Biochemist: The target is an HTH hxlR-type domain-containing protein from Pseudomonadota.

Target sequence: MKRKSLEHFNCSWAQAAEAVGDKWSIMIIRDAFYGVKTFSAFVKSIGIAKNILTQRLEHLQKHEIIEKRPVGLGSSRFEYCLTEKGFALFPAIIALGQWGDKWIFGEGKEPLIVVDMESKQPLEQVSVKASDGRKLSLRDITFVAGEGASENTQKTADEISKFW

Starting binder: MSEEEIRRLYEEYREYTRRVAEHNPGANGDDDYYYEYYDDETGRELRRDVLRIMKKYGFKNYEELRRAIDDYLYYLASKQ

Here is the predicted structure of the unmutated complex.
Amino acid sequence: MKRKSLEHFNCSWAQAAEAVGDKWSIMIIRDAFYGVKTFSAFVKSIGIAKNILTQRLEHLQKHEIIEKRPVGLGSSRFEYCLTEKGFALFPAIIALGQWGDKWIFGEGKEPLIVVDMESKQPLEQVSVKASDGRKLSLRDITFVAGEGASENTQKTADEISKFW
Amino acid sequence: MSEEEIRRLYEEYREYTRRVAEHNPGANGDDDYYYEYYDDETGRELRRDVLRIMKKYGFKNYEELRRAIDDYLYYLASKQ
Repeated sequence: MKRKSLEHFNCSWAQAAEAVGDKWSIMIIRDAFYGVKTFSAFVKSIGIAKNILTQRLEHLQKHEIIEKRPVGLGSSRFEYCLTEKGFALFPAIIALGQWGDKWIFGEGKEPLIVVDMESKQPLEQVSVKASDGRKLSLRDITFVAGEGASENTQKTADEISKFW
Repeated sequence: MSEEEIRRLYEEYREYTRRVAEHNPGANGDDDYYYEYYDDETGRELRRDVLRIMKKYGFKNYEELRRAIDDYLYYLASKQ
């Protein structure tokens, strides 16, 4: 039987990729952080085709990243607002943008710079830290199966940990 | 309001908005057509429910409720 989606994977990265891993979802979430909330505003800010935007907004609602909120009692007008789950993506979206700045555009050639509102300085690079605050690199981590691991996940974790 | 009370408010509000969306499944939120969901039994029930939420948590109007939710979510994002 052919796989149809990543939704059945016992893997956090697969689940995250299924939920938000396409280019339009990433752009919608980014613009939602900037306060874009209406269908027409997303069309203008992203330049996305309306039928694709419809599909992506429905997808993000299904995964509880965004939700429709009435603008008033009895109003047929809605805004597409980030949920708590959606807001939790903020560090990941920032890190992805910082990677794009450095490796796609290059230092000094960034098209849009995210800055601290108070200082007007660019954000510090998002980093990976241990529980004691040490900054970690790829050689400082490994994988272990968690309580949610399927039998296959346990087997994979054991095999991966042998290379780290 | 305590963080636990705000979280409970958020959960109640999300249930309300989910039910409103289910009651009006065709709306995209950018259409200018008017829909008054309180003209049927389900719509009137939803209106009473959100008014109950607002009274329970001390909001004078729906805009205050929405602002409280936005402020809470913004706060949560700032604390990650």

Structural biologist: All structures and outcomes here are computed predictions, and none has been confirmed by experiment.

Biochemist: What does R14H+D32E do?

Structural biologist: It ranks about the same, so the starting design remains the reference. In the binder's first helix, Arg14 forms a salt bridge with target Glu67, and histidine replaces that with a hydrogen bond, which may suffice. Loop position 32 makes no lasting contact as either acid.

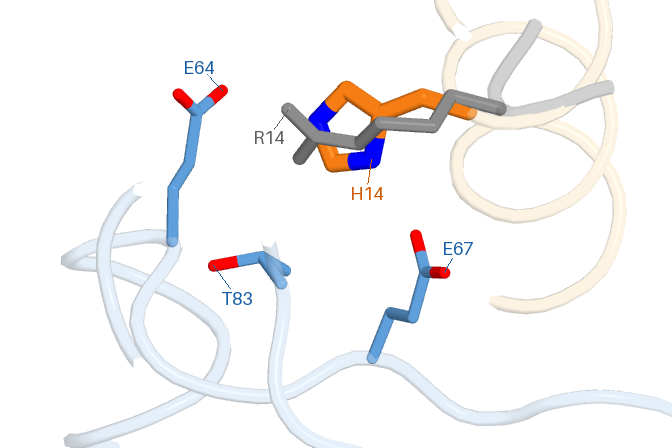
R14H near target Glu64, Glu67 and Thr83, with the old side chain gray, the new one orange and target residues blue. Dashes in these pictures mark polar contacts in a single prediction; some don't hold up in repeat predictions, and the text doesn't count them.

Biochemist: And L73A, in the binder's third helix?

Structural biologist: It outperforms the start in silico and becomes the reference. The leucine lies against target Glu84 and Phe87, while alanine touches only Phe87. Binder Ala77 now reaches target Glu84 and Ala88, suggesting that a smaller side chain lets the helix settle closer.

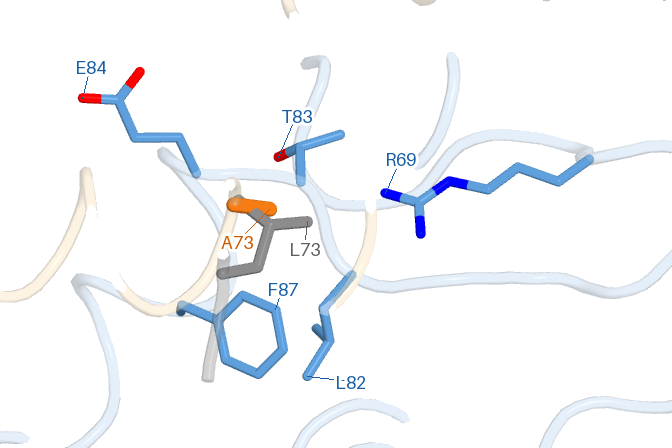
L73A beside target Glu84 and Phe87.

Biochemist: How does Y62F+D70N fare?

Structural biologist: Predicted binding is far weaker. Both positions are in the third helix. Phenylalanine keeps the tyrosine's packing along target Pro70 to Leu73 but lacks the hydroxyl that bonds to Pro70's backbone. Neutral Asn70 loses the aspartate's salt bridge with target Arg69 and touches Phe87 instead. Either loss could be responsible.

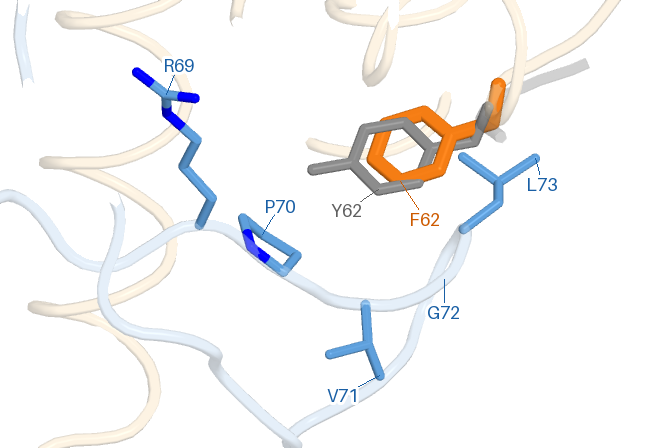
Y62F beside target Pro70, Val71, Gly72 and Leu73.

Biochemist: What about R14V+T17Y in the first helix?

Structural biologist: That mutant ranks far worse, and the model cannot place it reliably. In the reference, Arg14 pairs with target Glu67 and Thr17 rests against target Arg69. Valine cannot form a salt bridge and tyrosine may be too bulky, but their effects cannot be separated.

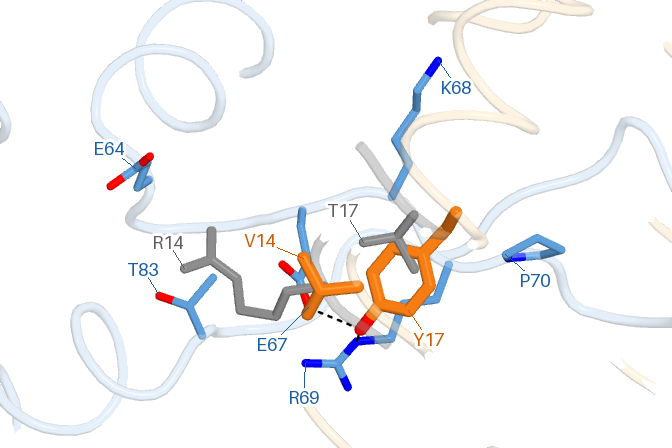
R14V+T17Y near target Glu67, Arg69 and Pro70.

Biochemist: And N28V+A77L?

Structural biologist: It falls far behind in the prediction, with no dependable binding arrangement. The reference's loop residue Asn28 touches target Phe39, and its third-helix Ala77 nestles against target Glu84, Phe87 and Ala88. Leucine might crowd that spot, or valine might disturb the loop.

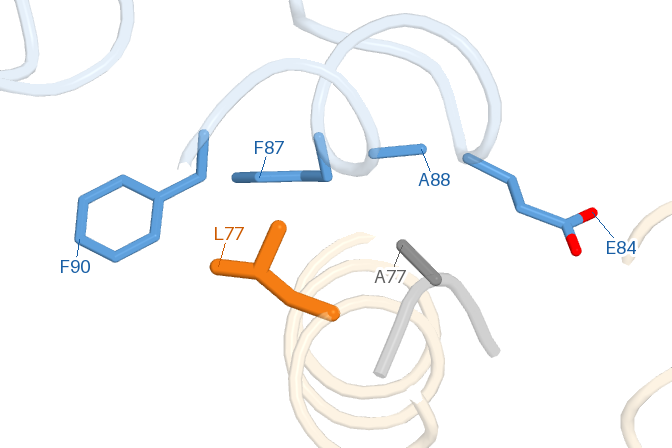
A77L overlaid on the earlier pose, near target Glu84, Phe87 and Ala88.

Biochemist: What happens with A21V+Y35E?

Structural biologist: This pair is predicted to improve binding and becomes the reference. In the first helix, Ala21 only grazes target Lys68, whereas the larger valine sits against it. Loop residue Tyr35 has no consistent contact in the previous reference, but Glu35 hydrogen-bonds through its backbone to target Ser76. Either substitution may contribute, and the gain comes despite binder Asp30 losing its bonds to target Ser40.

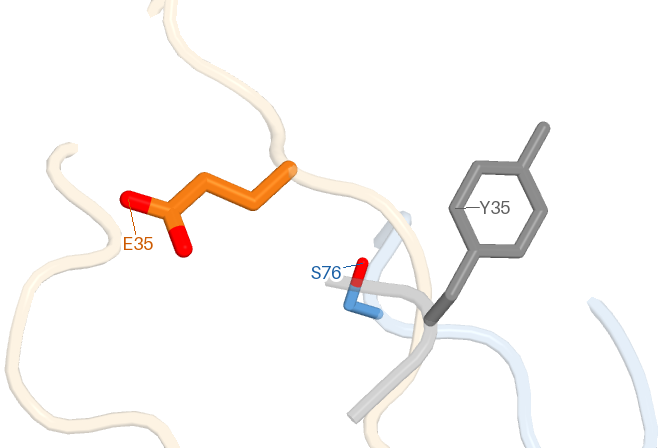
Y35E near target Ser76, with the old binder overlaid on the new pose.

Biochemist: How about N24Y+L46W?

Structural biologist: It comes out ahead in the prediction, and both substitutions carry forward into the reference. Loop residue Asn24 just brushes target Ser76 and Phe78, while tyrosine lies against Ser76. In the second helix, Leu46 has no regular partner, but tryptophan reaches target Pro70 and Leu73, plausibly covering their nonpolar surfaces with its broad ring. Binder Ala27 also gains a backbone bond with target Ser76.

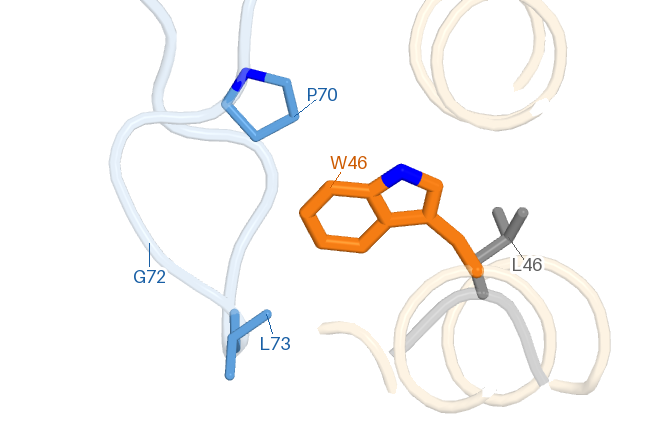
L46W beside target Pro70, Gly72 and Leu73.

Biochemist: What does Y62I do?

Structural biologist: It underperforms by a wide margin in silico. Tyr62 spans target Pro70, Val71, Gly72 and Leu73 and bonds to Pro70's backbone. Isoleucine, shorter and without a hydroxyl, reaches only Leu73. Being hydrophobic is apparently not enough here.

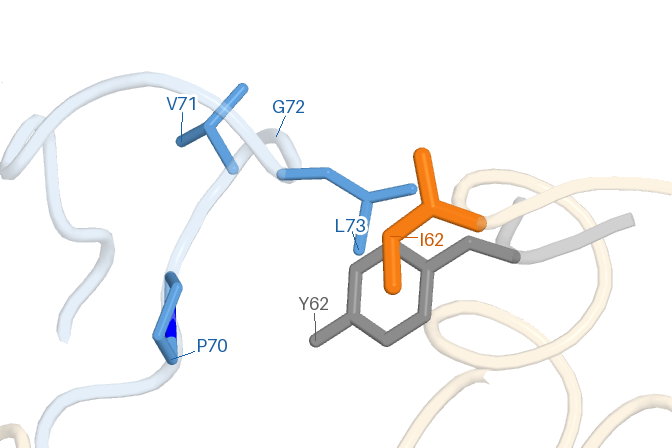
Y62I beside target Pro70, Val71, Gly72 and Leu73.

Biochemist: And the reversal V21A?

Structural biologist: Predicted binding is weaker. Val21 now touches target Lys68 and Pro70. Alanine stays against Lys68 and makes a backbone bond to it, but loses Pro70, while binder Tyr24 and Ala27 lose their contacts with target Ser76. Valine's extra bulk seems useful in its own right.

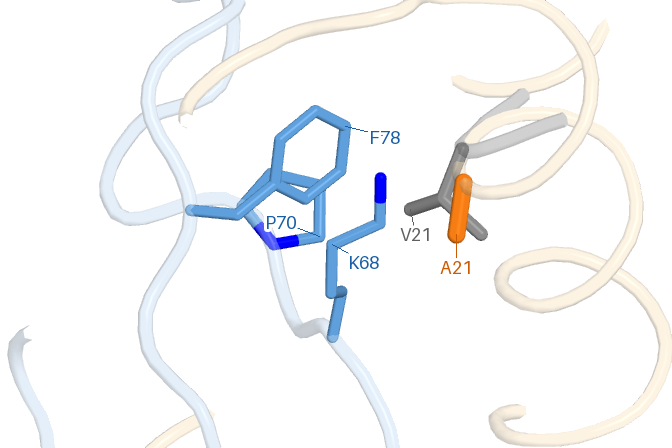
V21A near target Lys68, Pro70 and Phe78.

Biochemist: How does Y24L compare?

Structural biologist: It ranks worse. Leucine keeps the tyrosine's contact with target Ser76 and adds packing against Phe78 and a backbone bond to Lys68. However, binder Ala27 loses its backbone bonds with target Ser76 and Phe78. Tyrosine may hold the loop in a better shape for that pairing.

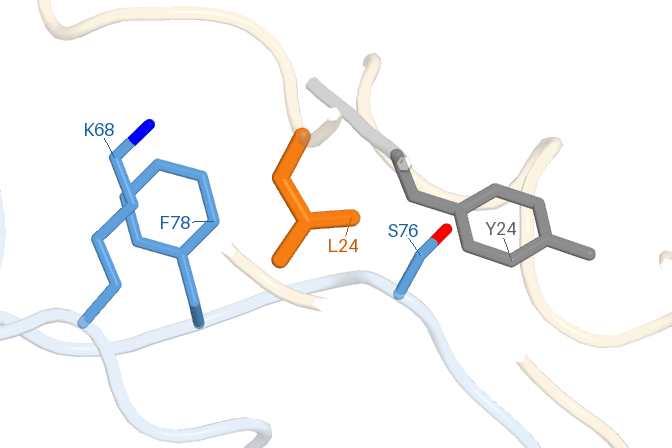
Y24L near target Lys68, Ser76 and Phe78.

Biochemist: What about E35W?

Structural biologist: It is predicted to impair binding severely, and the binder's placement becomes uncertain. In the current reference, Glu35 hydrogen-bonds to target Ser75 and forms a salt bridge with Arg77. A large neutral ring cannot supply that charge and probably suits this polar loop poorly.

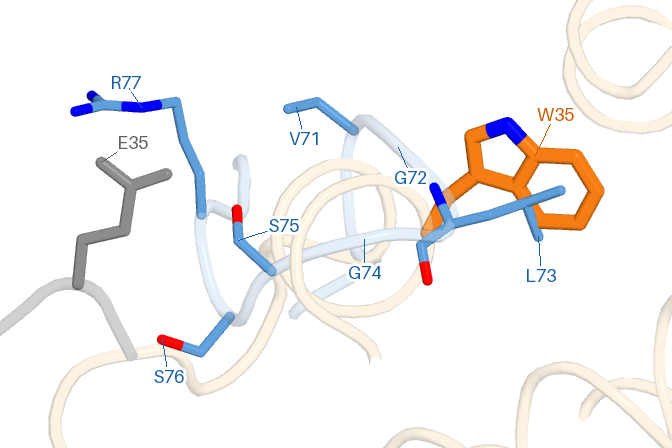
E35W overlaid on the earlier pose, near target Ser75, Ser76 and Arg77.

Biochemist: And D32Q+L76Y?

Structural biologist: This mutant ranks far worse. Binder position 32 only skims the target with either side chain, and third-helix position 76 touches target Glu84 either way, so the local contacts explain little. Elsewhere, binder Arg7 loses its salt bridge with Glu84, and Val21 and Tyr24 lose packing, hinting at a wider disturbance.

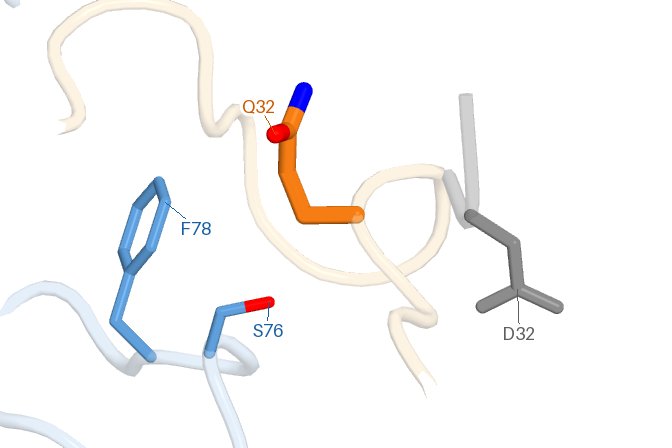
D32Q near target Ser76 and Phe78, with the old binder overlaid on the new pose.

Biochemist: What does E35Y+A73L give?

Structural biologist: Much weaker predicted binding, from restoring both starting residues. Tyr35 makes a backbone bond to target Ser76 but lacks the glutamate's links to Ser75 and Arg77. The leucine adds target Thr83 and Glu84 to alanine's Phe87 contact, yet binder Tyr10 loses its hold on Glu84. Both reversals may contribute.

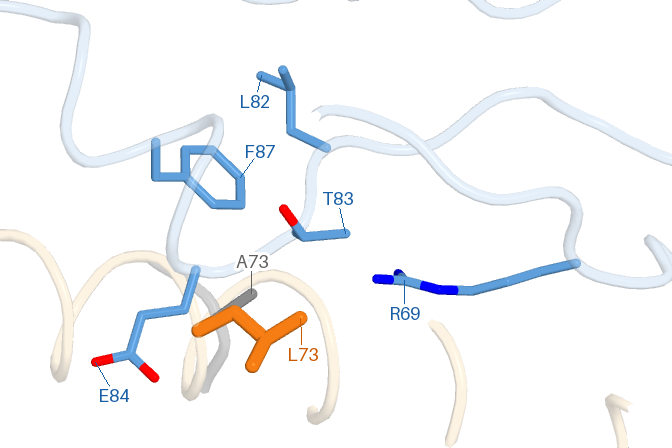
A73L beside target Thr83, Glu84 and Phe87.

Biochemist: How does N28D+L76M do?

Structural biologist: It comes out behind in the prediction. Asn28 now hydrogen-bonds to the target backbone at Lys37, Phe39 and Phe78, and aspartate retains only the Phe39 bond. That may be because an amide can both donate and accept hydrogen bonds, while a carboxylate only accepts. Met76 touches target Glu84 as leucine does, though it could still share responsibility.

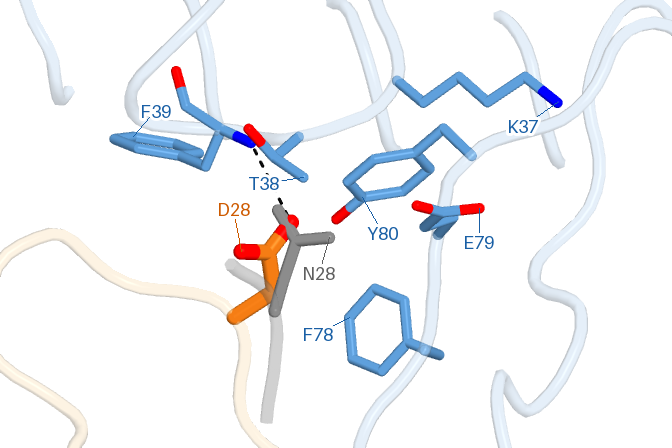
N28D among target Lys37, Thr38, Phe39, Phe78 and Tyr80.

Biochemist: And D32F+A73F?

Structural biologist: It underperforms badly in silico, yielding no trustworthy arrangement. In the reference, Asp32 is at the fringe of target Arg77 and Ala73 rests against target Phe87. Crowding at binder position 73 would fit alanine's advantage over leucine, but the loop substitution may also matter.

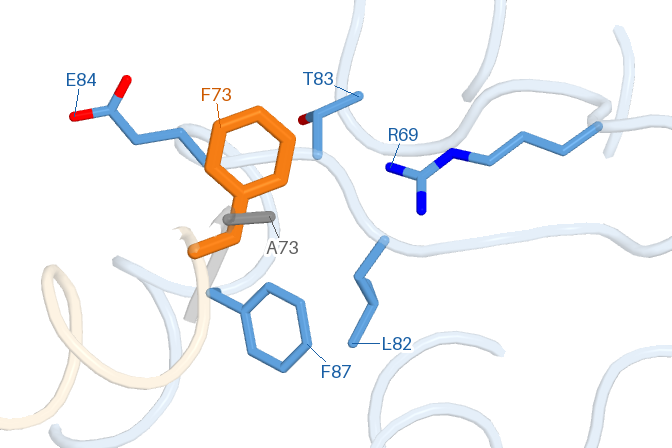
A73F near target Thr83, Glu84 and Phe87.

Biochemist: What about T17V?

Structural biologist: It is predicted to impair binding. Threonine and valine are similar in shape and both touch target Pro70, so that contact does not explain it. Binder Val21 loses Pro70, and Tyr24 and Ala27 lose Ser76, so the hydroxyl may matter indirectly.

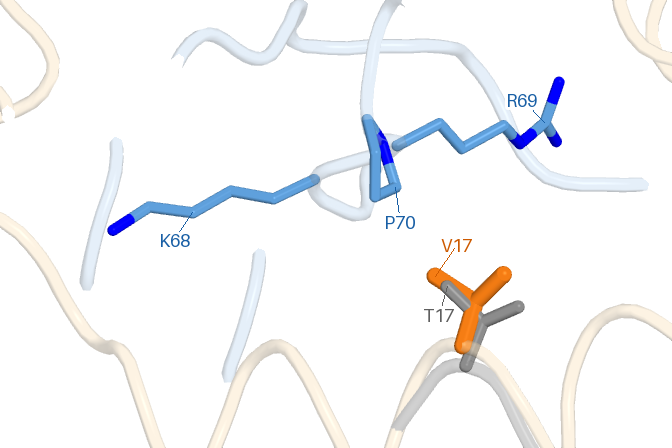
T17V near target Lys68, Arg69 and Pro70.

Biochemist: And V50W, in the second helix?

Structural biologist: It ranks far worse. Both side chains touch target Leu73, but with tryptophan the binder shifts, and its Arg7 and Tyr10 lose target Glu84. The ring is probably too large to fit without displacing the binder.

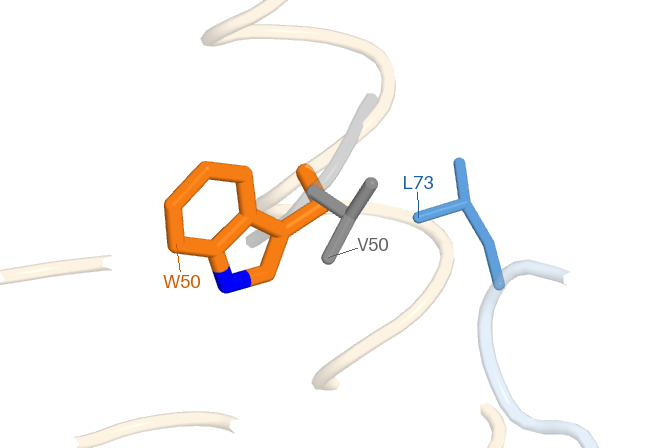
V50W beside target Leu73, with the old binder overlaid on the new pose.

Biochemist: Which design is best overall?

Structural biologist: The one carrying A21V+N24Y+Y35E+L46W+L73A. It ranks far better than the start, and its interface is predicted with confidence.

Its sequence is: MSEEEIRRLYEEYREYTRRVVEHYPGANGDDDYYEEYYDDETGREWRRDVLRIMKKYGFKNYEELRRAIDDYAYYLASKQ

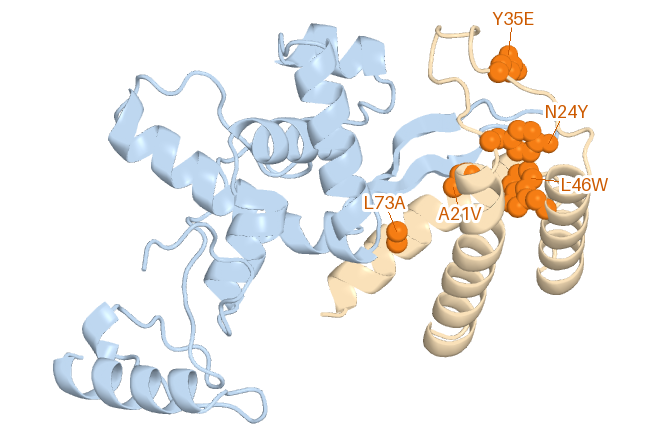
The final complex, with the target pale blue, the binder pale orange and side chains that differ from the start as orange spheres.

Biochemist: So what does this target want from a binder?

Structural biologist: The predictions favor nonpolar cover for target Pro70 and Leu73, supplied by binder Val21, Trp46, Val50 and Tyr62, whose hydroxyl also bonds to the target backbone. Thr17 and Tyr24 are preferred to the aliphatic alternatives tried. Along target Ser75 to Phe78, the favored partner is a polar loop, with backbone pairing from Ala27, an amide at 28 and an acid at 35 facing Arg77.

Around these, binder Arg7, Arg14, Arg66 and Asp70 pair with target Glu84, Glu67, Glu79 and Arg69, respectively, though none is tested alone and histidine appears tolerated at 14. Facing target Phe87, the predictions favor alanine at binder position 73 and probably at 77. They disfavor extra bulk at 50 and 73, aromatic replacements for Glu35, and the loss of tyrosine at 62.